# Side-chain swaps in a minibinder against a tyrosine phosphatase domain

The target is the tyrosine specific protein phosphatases domain-containing protein from a Deltaproteobacteria bacterium.

Target sequence: MPEVIVPFDGSYWVVENKLLAGPYPGSIDVHITDVRLRNLLGCGIRHVIDLTEGHEVYYYSKGWAHYEDRLRSLAFKLGQEVRVVNFPIVDMEVPSRLLMVKILDDIDRALAQGYPAYVHCWGGLGRTGTVVGCYLARHNMACGDEALEKIIQLRRNNPFADYPSPQTSVQREMIRSWRAGE

Starting binder sequence: MDERDRRELMEEVREFLREVERNNGNLDPEQLEKLRELFRRMSKVFADNLHDDPEFRRLYKVMKYLFFYFFFR

Predicted complex (target, then binder):
């Protein structure tokens, strides 16, 4: 298989050049944040789906700015627009079925409009893996246990590949039960 | 993983976190490798559907924070 270029460690293409998944793109180091955000824009991402909750910024950021304003600023300097949409999911849990449908619809809408999308949580493992699995199922790319195996395959060259994605039994069960077209 | 193995892992994690606290959050290379290994072991508990412990979940969240703080930079 040819090597696929990703903007930073932990990210992986779910659909090459269209849907990217991975960890929180910011860092406590502002310069690292800038590099990651430039690389994100450089690989074509113009729509970002943030699955984190507000209180996570308190625990993880230790005062670093939300990446959102900086991402918009960097995109503006390129003459481009970028959208960040927040669909918060409790860490290590699943969203309601209705919320998952809204997330998948938002991804589909962005891609239909020609805007490659990035979906992330904090680590890029649990909540992100859950959305990726349901996306695969919705689009009949993989269903049931095959969706879980597909995530492993998609992440095979990821430096964090030996950490489970998704993380919890309820997350795996949501993926297993998700049906094509849903 | 059985109940005893999970409890032993949790005690290793608690001891590690006490070490981190004593060093004011500064980790040397051996401690960084310990962090990586403990987080890997805890992550496997969720993958194997062997968890249902609020204290384990709380410890996991702390270790997840430290792991990404140090290794995803």
């Amino acid at each position: 298989m040819p090597e696929v270029i990703v903007p930073f460690d932990g990210s992986y293409w779910v659909v090459e050049n269209k849907l990217l998944a991975g960890p929180y793109p910011g860092s406590i180091d502002v310069h690292i944040t800038d590099v990651r955000l430039r690389n994100l824009l450089g690989c074509g991402i113009r729509h970002v789906i943030d699955l984190t909750e507000g209180h996570e910024v308190y625990y993880y950021s230790k005062g670093w700015a939300h990446y959102e304003d900086r991402l918009r600023s960097l995109a503006f300097k390129l003459g481009q627009e970028v959208r960040v949409v927040n669909f918060p999911i409790v860490d290590m849990e699943v969203p309601s079925r209705l919320l998952m449908v809204k997330i998948l619809d938002d991804i589909d809408r962005a891609l239909a409009q020609g805007y490659p999308a990035y979906v992330h949580c904090w680590g890029g493992l649990g909540r992100t893996g859950t959305v990726v699995g349901c996306y695969l199922a919705r689009h009949n790319m993989a269903c049931g246990d095959e969706a879980l195996e597909k995530i492993i395959q998609l992440r095979r060259n990821n430096p964090f590949a030996d950490y489970p994605s998704p993380q919890t039994s309820v997350q795996r069960e949501m993926i297993r039960s998700w049906r094509a077209g849903e | 993983m059985d109940e005893r193995d999970r409890r032993e892992l949790m005690e290793e994690v608690r001891e590690f976190l006490r070490e981190v606290e004593r060093n004011n959050g500064n980790l040397d290379p051996e401690q960084l490798e310990k962090l990586r290994e403990l987080f890997r072991r805890m992550s496997k508990v969720f993958a194997d559907n062997l968890h249902d412990d609020p204290e384990f979940r709380r410890l996991y969240k702390v270790m997840k924070y430290l792991f990404f703080y140090f290794f995803f930079r």

All structures and binding outcomes here come from computation, not experiment.

## K64N

K64N, in binder helix 3, is predicted to be beneficial and becomes the template. The lysine forms a salt bridge with target D91 but also lies near the positive charge of target R127. Asparagine instead rests against target M92 and hydrogen-bonds to Q167, while binder Y65 and F68 gain contacts with target W122. Relief of charge repulsion and the new contacts probably outweigh the lost salt bridge.

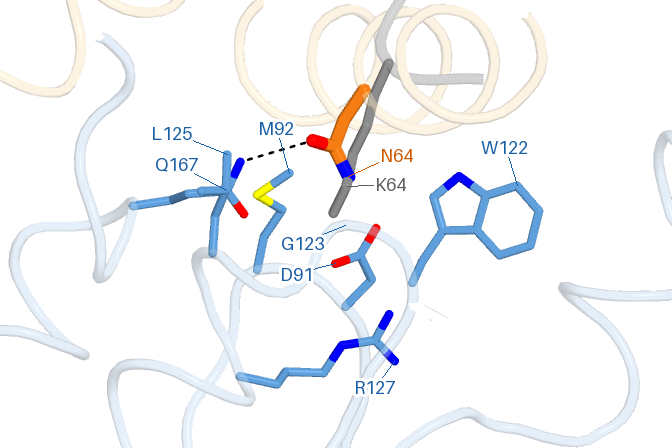
K64N, with the old side chain in gray, the new one in orange, and target residues including D91, M92, R127 and Q167 in blue. These views use one predicted model apiece and draw its polar contacts as dashes; the description keeps to bonds found in a majority of the models.

## Y60F+Y65F

Y60F+Y65F scores above the template, and both helix 3 swaps are carried forward. Binder position 60 trades its hydrogen bond to target Q167 for packing and stays against M92. Position 65 keeps its packing and backbone hydrogen bond with target W122 but loses contact with target Y60. The rings appear sufficient without their hydroxyls, although neither swap can be credited alone.

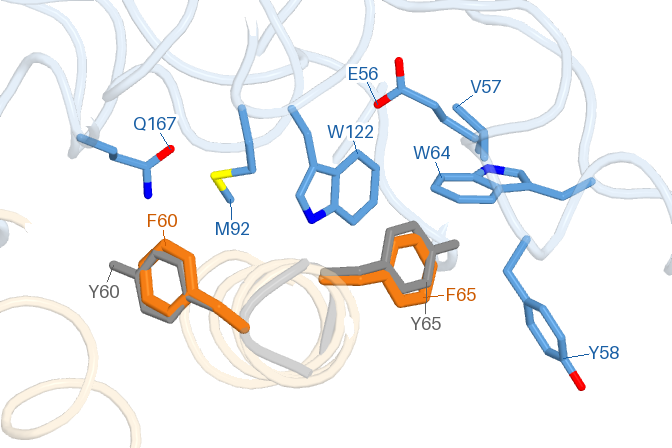
Y60F+Y65F, shown with target residues including M92, W122 and Q167.

## F72L

F72L is predicted to be neutral, so the template keeps phenylalanine. At the end of helix 3, the ring touches target F8, P23, R36 and F160. Leucine retains the P23 and F160 contacts and adds a backbone hydrogen bond to target R36, suggesting that a smaller hydrophobic residue can serve here.

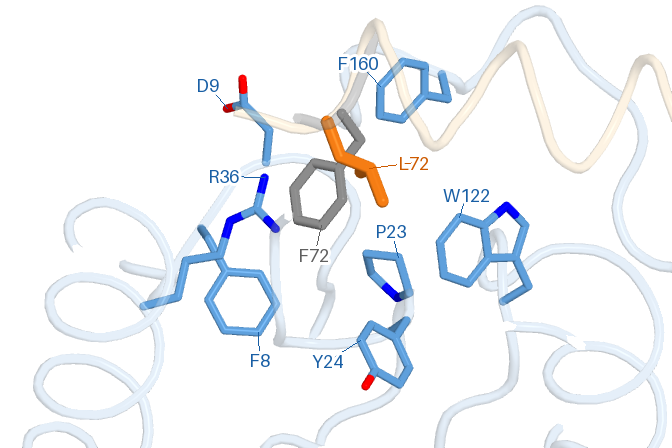
F72L among target residues including F8, P23, R36 and F160.

## S43G

With S43G, predicted binding is far weaker than for the template. The serine in helix 2 sits against target P164, which glycine only grazes. The lost packing and glycine's low helix propensity may both contribute.

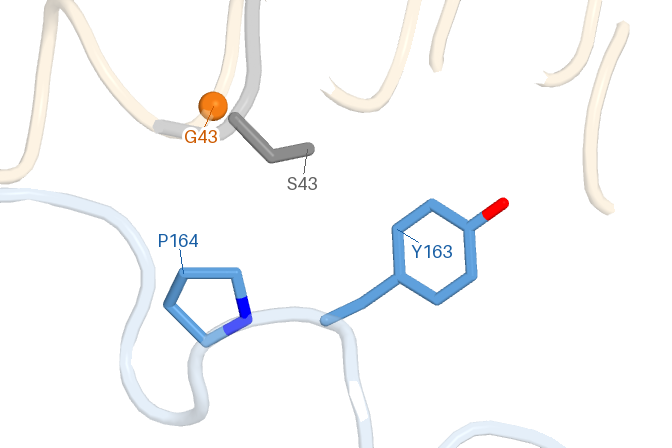
S43G beside target Y163 and P164.

## F46A

The predicted effect of F46A is positive, and this variant becomes the template. Alanine preserves the contact that phenylalanine makes with target T168. Two hydrogen bonds also appear between the main chains, joining binder A46 to target S169 and binder A47 to target Q167. Removing the bulky ring plausibly lets helix 2 settle closer to the target.

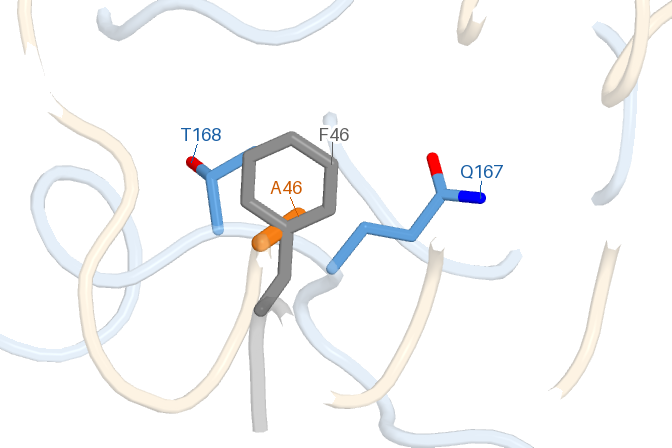
F46A with target Q167 and T168.

## A46V

A46V scores about level with the template, and alanine stays. Valine touches target M92 as well as T168. Both hydrogen bonds between the main chains disappear, but binder A47 now bonds to target R172 and binder N49 to target S169. These replacements may compensate, allowing either compact residue at this position.

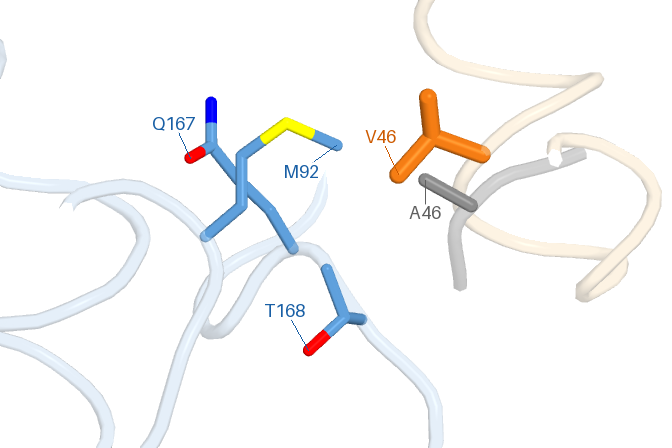
A46V with target M92, Q167 and T168.

## K61N+F68Y

K61N+F68Y is a far poorer predicted binder than the template. In helix 3, K61 lies against target D91 and M92, whereas asparagine hardly reaches M92. Tyrosine at position 68 keeps target W122 and G123 but exchanges L125 and F160 for contact with target Y60 and a hydrogen bond to Q167. The binder shifts, and its A46 and A47 lose contacts. Either swap, or both, could be responsible.

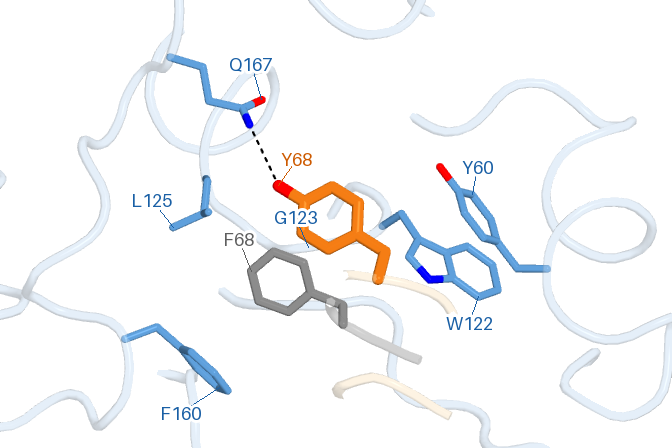
The F68Y swap with target Y60, W122, G123, L125, F160 and Q167.

## K61L

K61L is predicted to be strongly deleterious. Leucine touches target D91 and M92 just as lysine does, so the local contacts do not explain the result. Farther away, binder A46 loses target T168 and S169, and binder A47 loses target P164. One possibility is that lysine's positive charge helps position the binder beside the acidic target D91.

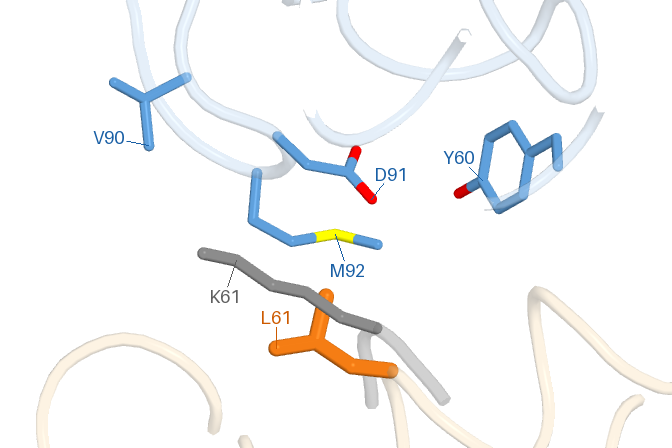
K61L near target Y60, V90, D91 and M92.

## F67D

F67D scores far below the template. The phenylalanine in helix 3 nestles against target F160 and Y163, while the aspartate variant cannot be placed reliably on the target. A short, charged side chain is probably a poor substitute against these aromatic rings.

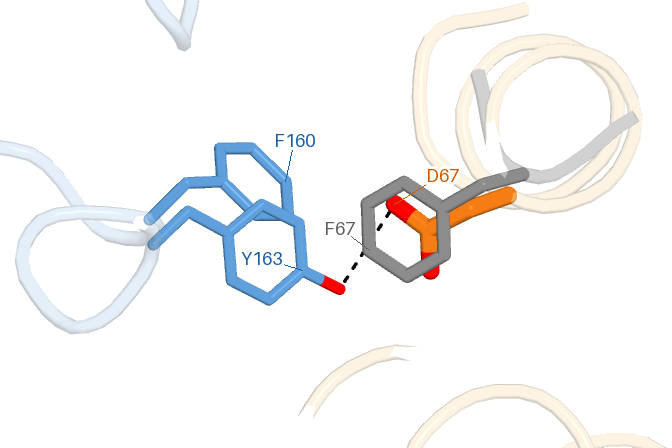
F67D with target F160 and Y163.

## N64Q

N64Q makes predicted binding much weaker. Glutamine keeps the hydrogen bond to target Q167 but lacks asparagine's packing against M92, and binder A46 and A47 lose contacts with target T168, S169 and P164. Since both side chains carry an amide, the extra methylene likely upsets the spacing across the interface.

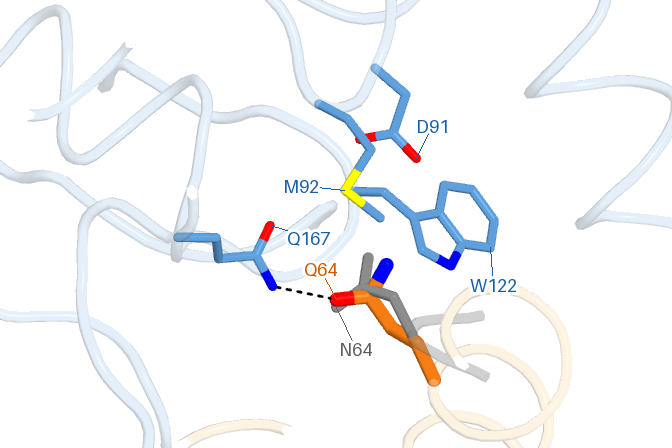
N64Q amid target D91, M92, W122 and Q167.

## A47P

A47P has a large negative predicted effect. Alanine contacts target P164 and shares a main-chain hydrogen bond with Q167. Proline touches target R172 instead, and the neighboring binder A46 loses its contacts. Proline's rigid ring and missing amide hydrogen may distort this end of helix 2.

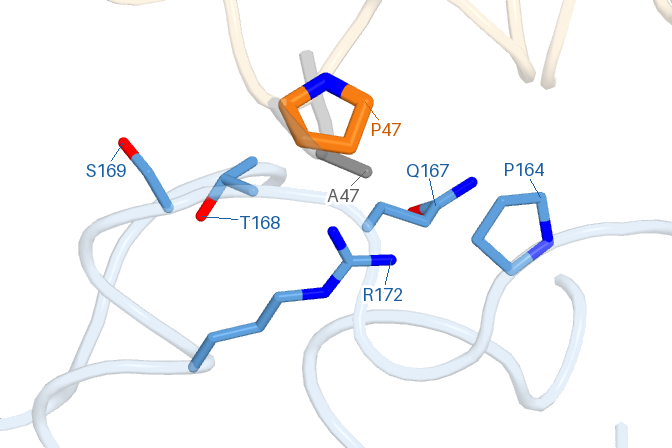
A47P with target P164, Q167, T168, S169 and R172.

## S43E

S43E yields a much poorer predicted binder than the template. Glutamate gives up serine's contact with target P164 and hydrogen-bonds to Q167. Although binder R40 and F72 gain contacts, A46 and A47 lose their packing. The long, charged side chain seems to prevent helix 2 from seating closely.

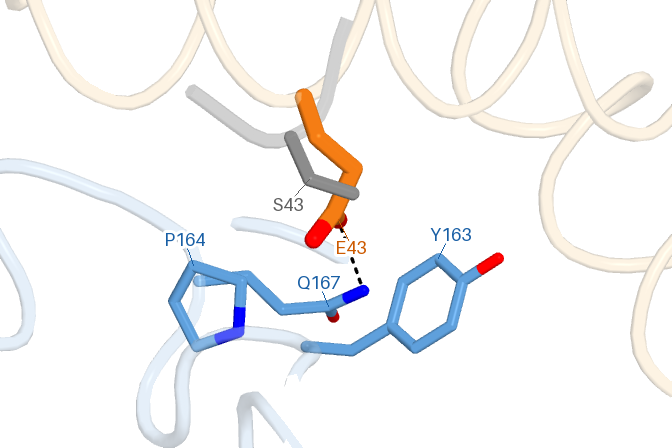
S43E alongside target Y163, P164 and Q167.

## F67K

For F67K, predicted binding is far weaker. Lysine replaces the ring that meets target F160 and Y163, and the modelled complex is too uncertain to assign new contacts. Because both charges fare badly here, the likely requirement is a nonpolar, perhaps aromatic, surface.

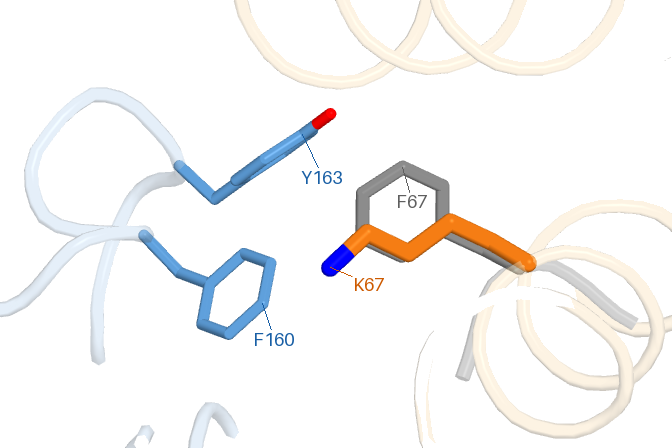
F67K with target F160 and Y163.

## S43V

S43V scores far below the template. Valine adds target Y163 to serine's contact with P164, yet binder A46 loses target T168 and S169, and binder A47 loses target P164. Together with the glycine and glutamate variants, this suggests a tight space that needs a side chain but accepts only a small one.

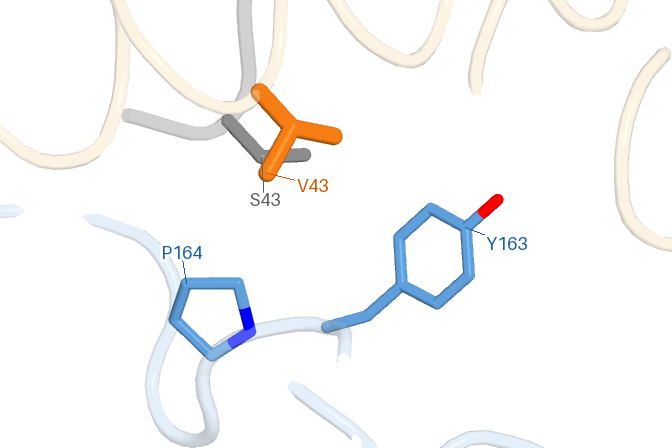
S43V next to target Y163 and P164.

## K61Y+F65Y

K61Y+F65Y is predicted to be highly deleterious. Tyrosine at position 61 stays against target M92 and replaces lysine's packing on D91 with a hydrogen bond to its backbone. In this template, binder F65 contacts target Y60, S61 and W122, whereas tyrosine only brushes target Y59. Binder A46 and A47 also lose contacts. The effects of the two swaps cannot be separated, and tyrosine at position 65 does reach target W122 in the earlier K64N variant.

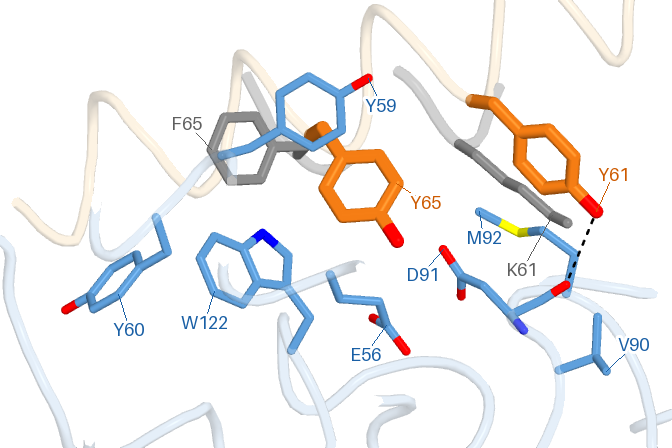
K61Y+F65Y with target residues including Y59, Y60, D91, M92 and W122.

## R73M

R73M is a better predicted binder and becomes the template. The arginine at the binder's C terminus makes only glancing contact with target I32 and R36. Methionine lies against target Y24 and W122, and its backbone hydrogen-bonds to S27. Binder F72 also gains a backbone hydrogen bond to target R36. A flexible nonpolar chain probably suits these aromatic neighbors, and removing a positive charge near target R36 may help.

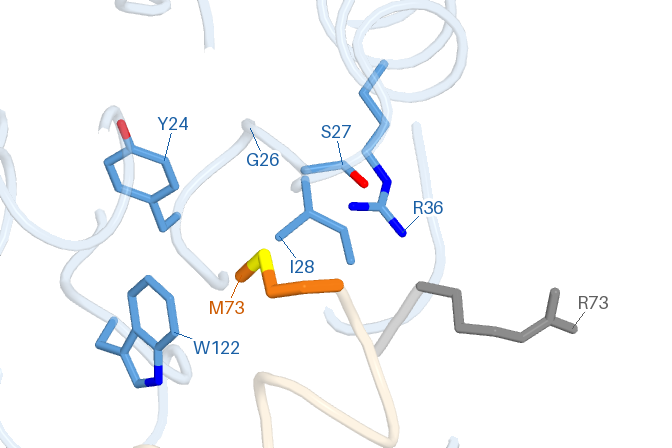
R73M with target residues including Y24, S27, R36 and W122.

## F46A+Y60F+K64N+Y65F+R73M

The best design overall carries F46A+Y60F+K64N+Y65F+R73M. It scores far above the starting binder, and its interface is predicted with confidence.

Final binder sequence: MDERDRRELMEEVREFLREVERNNGNLDPEQLEKLRELFRRMSKVAADNLHDDPEFRRLFKVMNFLFFYFFFM

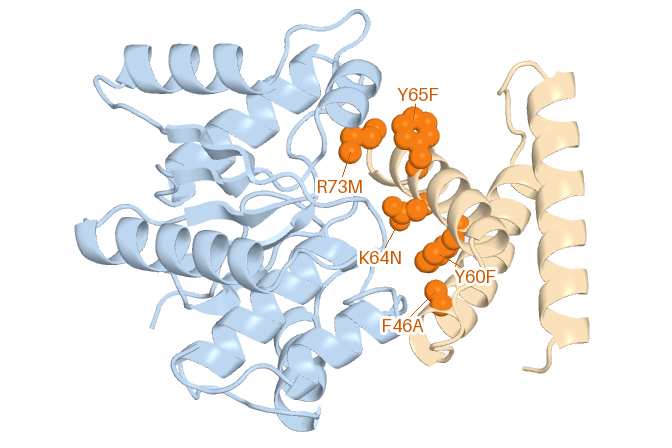
The final complex, with the target in pale blue, the binder in pale orange, and side chains that differ from the start as orange spheres.

## What the predictions favor

Along helix 3, the predictions favor a largely hydrophobic face. Binder F67 meets target F160 and Y163, and accepts neither aspartate nor lysine. Binder F60 covers target M92, while binder F65, F68 and M73 gather around target W122. Position 72 takes phenylalanine or leucine.

Near target D91 and Q167, the preferred binder residues are lysine at 61 and the short, neutral asparagine at 64. Leucine at 61, or lysine or glutamine at 64, gives weaker predicted binding. Salt bridges from binder R40 and R57 to target D162 and E93, respectively, are present in the final design, but no swap tests them.

Along helix 2, the predictions favor small side chains facing target P164 through S169: serine at 43, alanine or valine at 46, and alanine at 47. They disfavor glycine, valine or glutamate at 43, a bulky ring at 46, and proline at 47. Many of the poorest variants loosen this patch even when the swap lies on helix 3, so a new local contact should be weighed against what the rest of the interface loses.